Scientist: The target is a peptidase S24/S26A/S26B/S26C domain-containing protein from Shewanella: MFGINLYRVAGASMQPRIPAGSFVLCMSAFHRTRLKVGEIYLFDHPRLGELIKTLVKIDSAGNLWFKGENNTSISSQGMGPIRSGRVIGKVTLIISA

The starting nanobody, numbered sequentially along its chain, is: QVQLVESGGGSVQAGGSLRLSCAASGSISSFDLLGWYRQAPGKQRELVAAILVRDIILYADFVKGRFTISRDNAKNTVYLQMNSLKPEDTAVYYCKALKALPSTPPRSINYWGQGTQVTVSS

All structures and binding effects here come from computation rather than measurement.

What do D32Y, V53I and A100V do together?

Colleague: The variant ranks far worse, so the starting design remains the parent. All three original side chains lie against target Phe23, with Val53 also touching target Ile95, and Ala100 target Tyr7 and Arg8. Enlarging them together may crowd this patch, but there is no reliable pose to check.

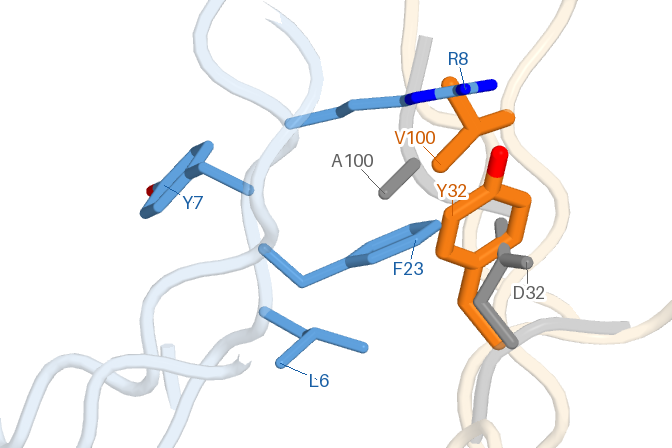
A100V and D32Y are overlaid on the parent's pose near target Leu6, Tyr7, Arg8 and Phe23, with old side chains gray, new ones orange and the target blue. In every panel, a dashed line is a polar contact in that particular model; some don't hold up in repeat predictions, and the text doesn't count them.

Scientist: What about R54N, R107K and S108G?

Colleague: They come out far behind in the prediction. In the parent, Arg54 and Ser108 hydrogen-bond to the target backbone at Ser96 and Leu6 respectively, while Arg107 only grazes target Tyr7. Glycine has no hydroxyl and asparagine has less reach than arginine, so both bonds may suffer, though the variant cannot be placed with confidence.

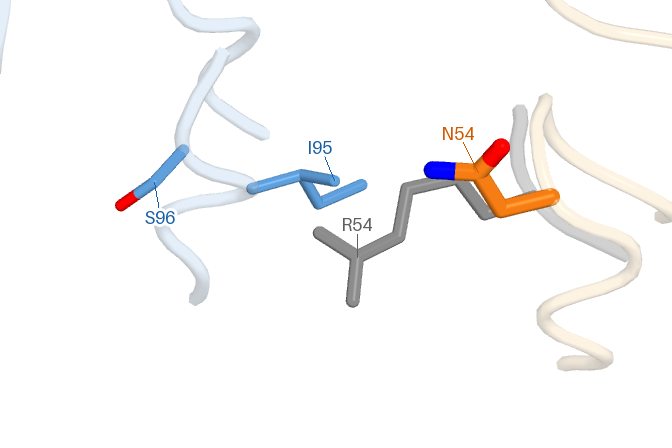
R54N is overlaid on the parent's pose beside target Ile95 and Ser96.

Scientist: And P106N alone?

Colleague: The modelled interaction gets weaker. Binder Pro106 nestles against target Tyr7, Glu50 and Ile52. Asparagine has the backbone NH that proline lacks and gains a backbone hydrogen bond with Glu50, but it keeps only the Ile52 packing. A polar side chain probably suits this largely hydrophobic spot poorly.

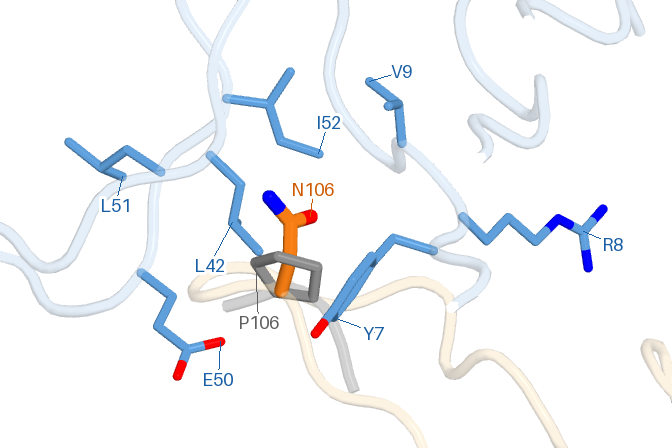
P106N is shown among target Tyr7, Glu50 and Ile52.

Scientist: How do D32P, L52K and L101N fare?

Colleague: This is expected to be a much weaker binder. The parent's Asp32 touches target Phe23, its Leu52 meets target Ile95, and its Leu101 brushes target Arg8. A charge beside Ile95 or a proline in CDR1 could be responsible, but no dependable pose emerges.

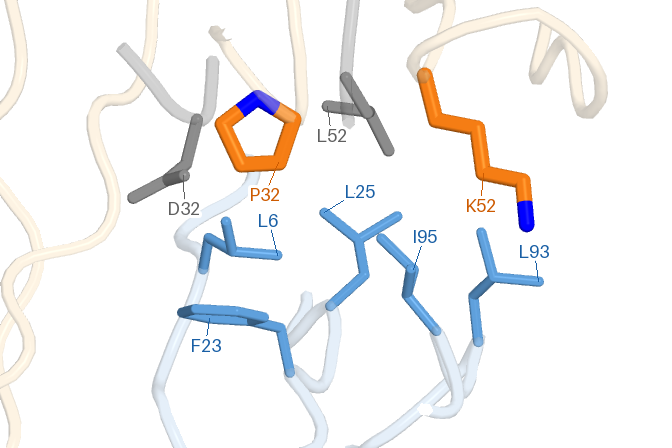
L52K and D32P appear with target Phe23, Leu25 and Ile95.

Scientist: What happens with R54Y?

Colleague: It ranks about level, and the parent stays. Tyrosine keeps the contact with target Ile95 and adds target Ala97, but gives up the hydrogen bond to target Ser96. Binder Leu58 also leaves target Leu25. The gains and losses may simply cancel.

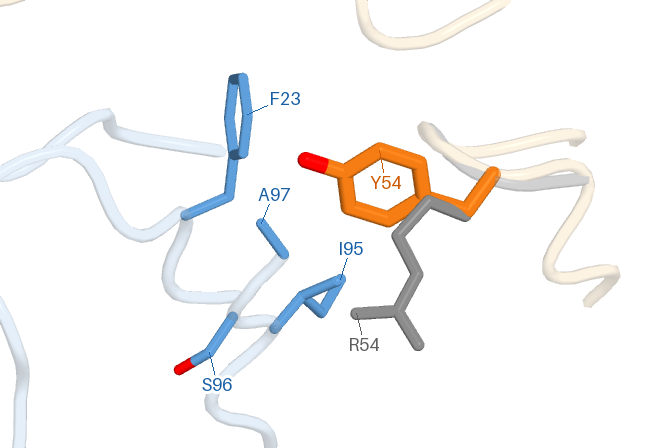
R54Y is shown beside target Ile95, Ser96 and Ala97.

Scientist: And T104E with P106V?

Colleague: That pair comes out ahead in the prediction and becomes the parent. Binder Thr104 hardly reaches target Ala10 and Gly11, whereas glutamate forms a salt bridge with target Lys53 and a hydrogen bond to target Ser13. Binder Val106 makes the backbone bond with target Glu50, as asparagine does, while keeping all of proline's packing partners. Both swaps look useful, but this step cannot divide the credit.

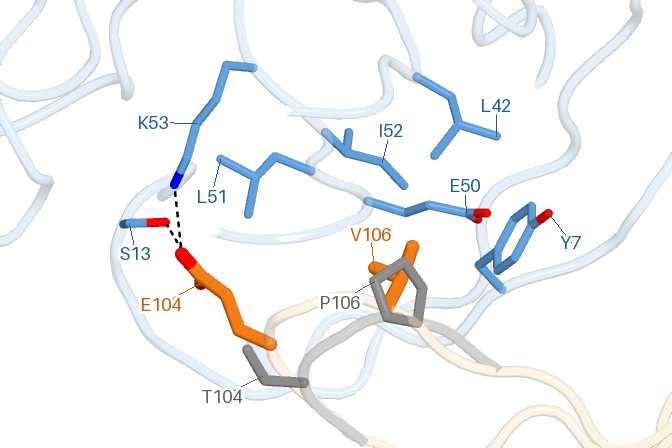
P106V and T104E appear with target Tyr7, Ser13, Glu50, Ile52 and Lys53.

Scientist: From there, what do L98Q, S103R and V106T give?

Colleague: A design that ranks worse. Binder Gln98 keeps leucine's contact with target Leu6 and adds hydrogen bonds to its backbone and to target Asn5. However, binder position 103 loses its backbone bond with target Arg8, and binder Glu104 loses target Ser13. Threonine retains valine's contacts, though its hydroxyl may be less welcome in hydrophobic surroundings.

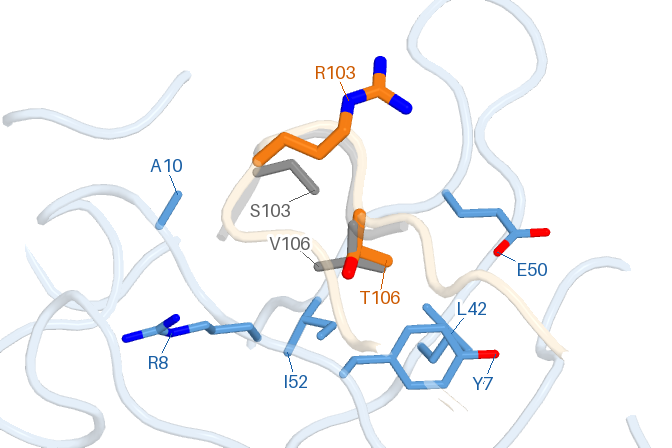
V106T and S103R are shown near target Tyr7, Arg8, Glu50 and Ile52.

Scientist: How about V53T, S103D and V106L?

Colleague: The modelled interaction gets much weaker, with no trustworthy pose. Threonine adds polarity where binder Val53 meets target Phe23 and Ile95, aspartate replaces the serine whose backbone pairs with target Arg8, and leucine adds bulk by target Tyr7 and Ile52. Any of these could contribute.

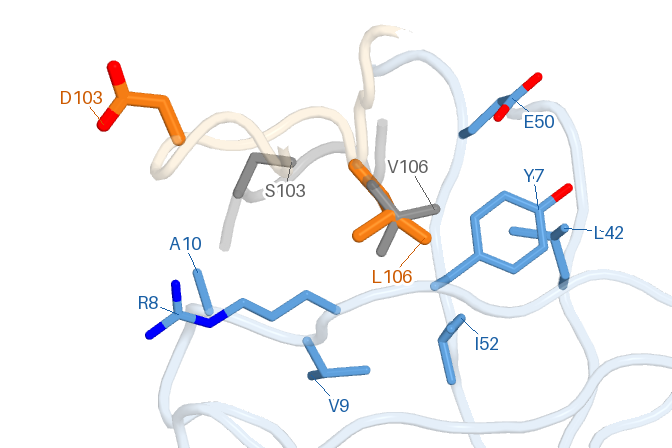
V106L and S103D appear near target Tyr7, Arg8, Glu50 and Ile52.

Scientist: What if V106L comes with L33I?

Colleague: That ranks far worse than the parent. Binder Ile33 extends its contacts from target Leu6 to Ile4 and Asn5, and binder Leu106 reaches target Val9 and Leu51. Yet binder Glu104 loses its bonds to target Ser13 and Lys53. The new packing may shift the loop, so touching more residues need not mean a better fit.

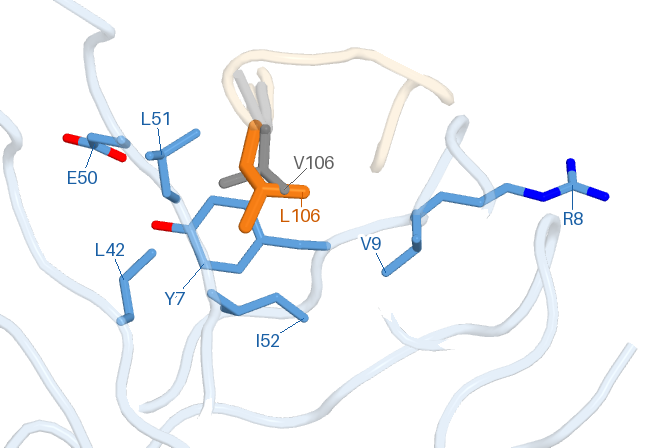
V106L is shown among target Tyr7, Val9, Leu51 and Ile52.

Scientist: What does P102N do?

Colleague: It is expected to give a stronger binder, and it is carried forward. Asparagine rests against target Arg8 and Ala10 just as proline does. Binder Glu104 gains target Leu51 but loses target Ser13, and binder Ser103 loses its backbone bond with Arg8. The contacts don't explain the improvement; perhaps removing proline's ring lets the loop relax.

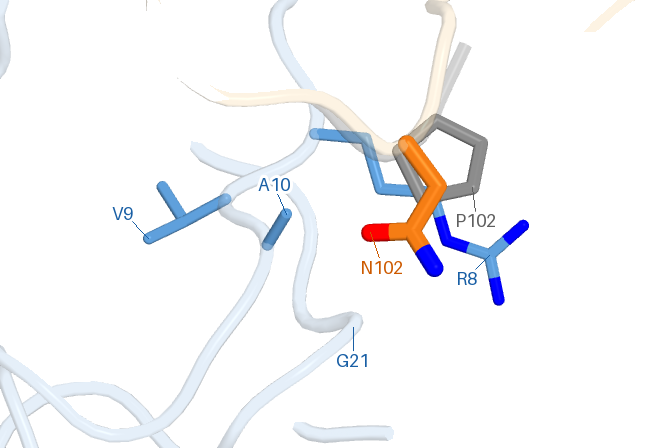
P102N appears beside target Arg8, Val9 and Ala10.

Scientist: And L33V?

Colleague: It comes out behind in the prediction. Valine still touches target Leu6, but binder Tyr37, Leu58 and Glu104 lose their packing with target Phe2, Leu25 and Leu51 respectively. The shorter side chain may make the nanobody sit differently.

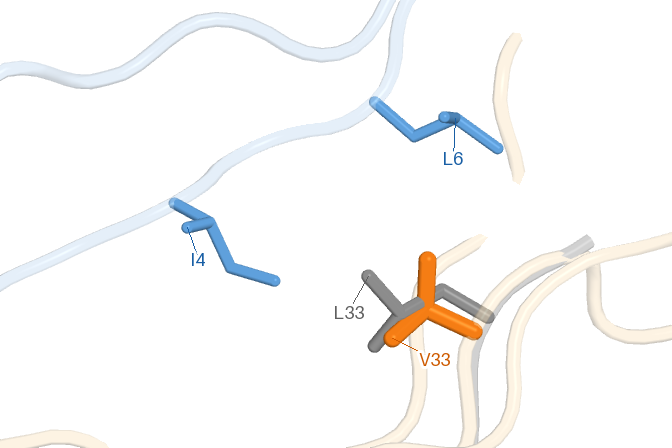
L33V is shown with target Ile4 and Leu6.

Scientist: What about L33M, R54H and S103Q?

Colleague: This step ranks better and supplies the new parent. On the binder, Met33 still meets target Leu6, His54 keeps the hydrogen bond to the backbone of target Ser96, and Gln103 only skims target Arg8 and Ala10. Flexible methionine might fit more comfortably, but the unchanged contacts offer no explanation, and no swap is isolated.

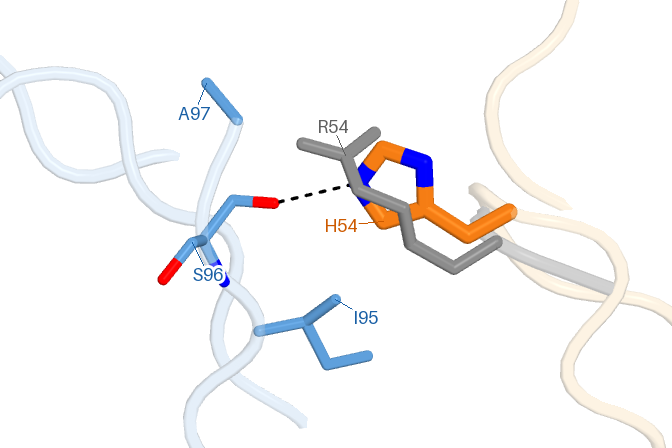
R54H appears beside target Ile95, Ser96 and Ala97.

Scientist: How do N102P, Q103S and V106P turn out?

Colleague: Restoring those starting residues puts the design far behind in the prediction. Binder positions 102 and 103 keep their contacts, but Pro106 cannot donate the backbone hydrogen bond to target Glu50. Binder Glu104 also loses target Leu51 and the Lys53 salt bridge, which suggests that the glutamate depends on the loop around it.

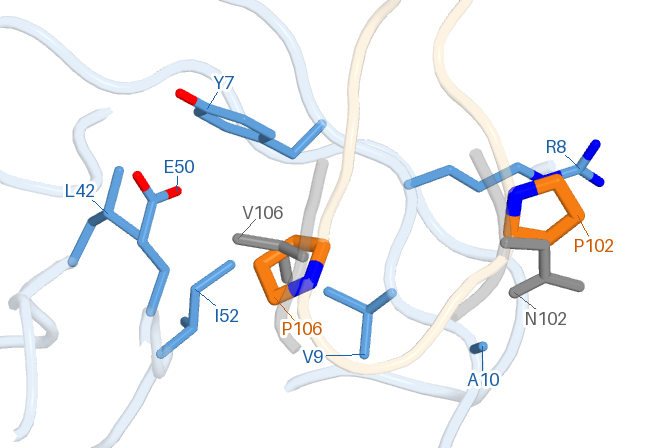
V106P and N102P are shown with target Tyr7, Arg8, Glu50 and Ile52.

Scientist: And N102G with S108T?

Colleague: The expected result is a much weaker binder. Its Gly102 trades packing against target Arg8 for a backbone bond with target Ala10. Its Thr108 still touches target Tyr7 but lacks serine's hydrogen bond to the backbone of target Leu6. A floppier loop, a misplaced hydroxyl or both could account for it.

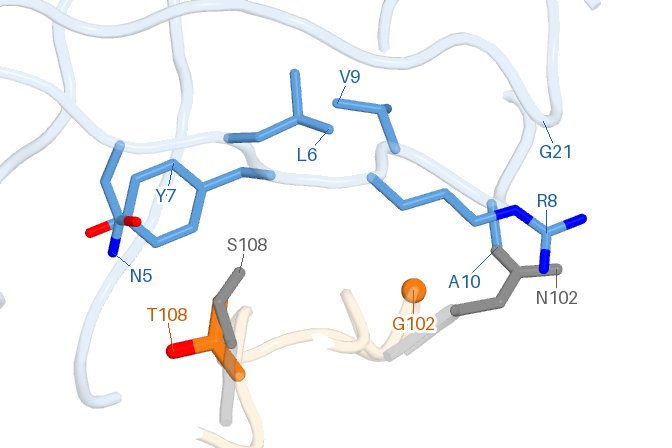
N102G and S108T appear along target Leu6, Tyr7, Arg8 and Ala10.

Scientist: What comes of V53L and S108G?

Colleague: They rank far worse, and the binding geometry is uncertain. Glycine removes the hydroxyl that bonds to target Leu6, while leucine may be too large for valine's place against target Phe23 and Ile95.

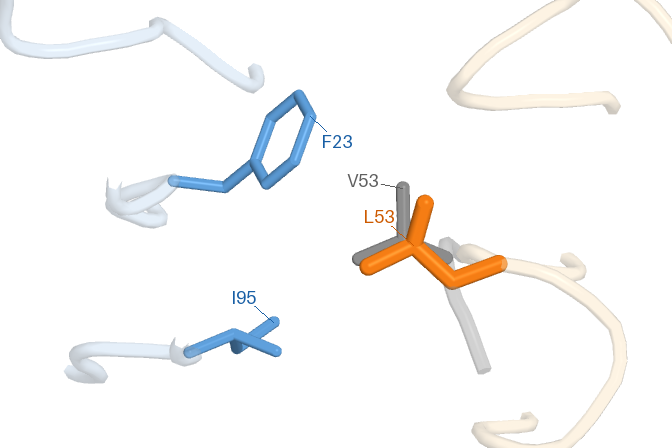
V53L is overlaid on the parent's pose beside target Phe23 and Ile95.

Scientist: How about A100M and V106Y?

Colleague: The modelled interaction weakens sharply. The parent's Ala100 fits against target Tyr7, Arg8 and Phe23, and its Val106 against target Tyr7, Glu50 and Ile52. Two much larger side chains probably overfill the space around Tyr7, although no credible pose is available to show it.

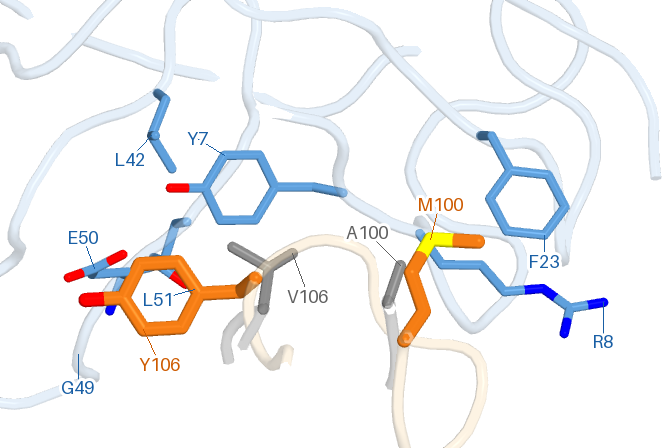
V106Y and A100M are overlaid on the parent's pose near target Tyr7, Arg8, Phe23 and Glu50.

Scientist: And A100P, N102E and P105L?

Colleague: They fall far behind in the prediction, without a settled pose. Glutamate might seem suited to target Arg8, which binder Asn102 touches. But proline may distort the backbone at alanine's snug site, and leucine replaces the ring lying against target Gly49 and Glu50. Their effects cannot be separated.

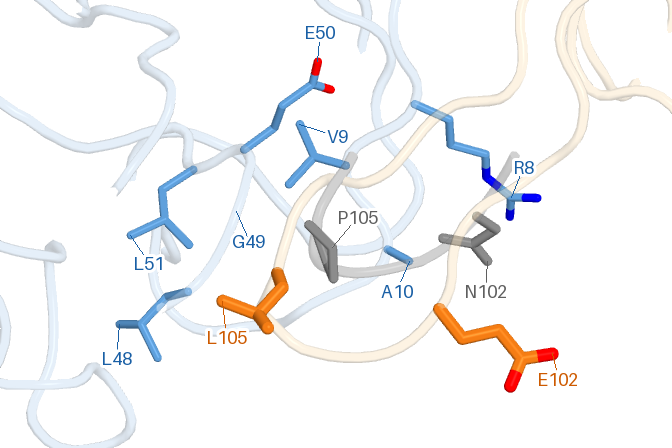
P105L and N102E appear with target Arg8, Ala10, Gly49 and Glu50.

Scientist: What does P105I do by itself?

Colleague: It ranks far worse, so the parent stands. Binder Pro105 lies against target Gly49 and Glu50, whereas the isoleucine variant cannot be placed reliably. Since isoleucine is also nonpolar, proline's compact shape or its hold on the backbone probably matters here.

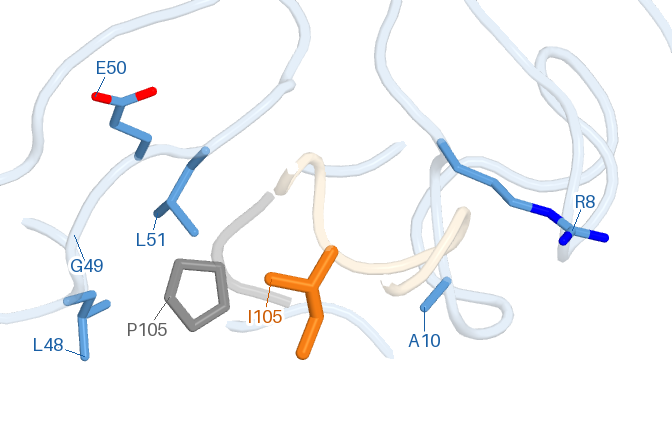
P105I is overlaid on the parent's pose near target Leu48, Gly49 and Glu50.

Scientist: Which design is best overall?

Colleague: The one carrying L33M, R54H, P102N, S103Q, T104E and P106V. It ranks far better than the start, and its interface is predicted with confidence. Its sequence is: QVQLVESGGGSVQAGGSLRLSCAASGSISSFDMLGWYRQAPGKQRELVAAILVHDIILYADFVKGRFTISRDNAKNTVYLQMNSLKPEDTAVYYCKALKALNQEPVRSINYWGQGTQVTVSS

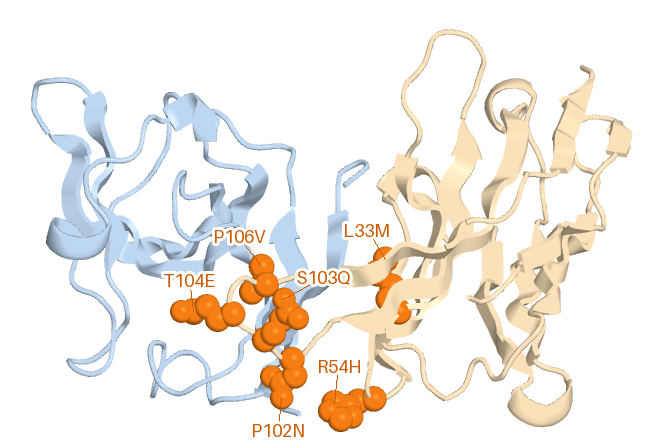
The whole final complex is shown with the target pale blue, the binder pale orange and the side chains that differ from the start as orange spheres.

Scientist: So what does this target want from a binder?

Colleague: The predictions favor a CDR3 fitted against two target strands, Asn5 to Arg8 and Glu50 to Lys53. On the binder, that means an acidic residue at 104 for target Lys53 and a modest hydrophobic one at 106, valine, whose backbone can bond with target Glu50. They also favor asparagine over proline at 102 and keeping Pro105. Small Ala100 and the hydroxyl of Ser108 look worth preserving, though they change only alongside other swaps.

Around that loop, the modelled contacts are mostly hydrophobic: binder Met33 covers target Leu6, binder Val53 meets target Phe23 and Ile95, and the framework's Tyr37, Arg45, Leu47 and Trp112 gather around target Phe2 and Ile4. Binder position 54 seems more tolerant, accepting arginine, tyrosine or histidine.

The predictions disfavor valine at binder position 33, isoleucine at 105 and asparagine at 106. Less certainly, because the evidence comes from combined swaps, they argue against extra bulk at 53, 100 and 106, and against loop changes that pull binder Glu104 away from target Lys53.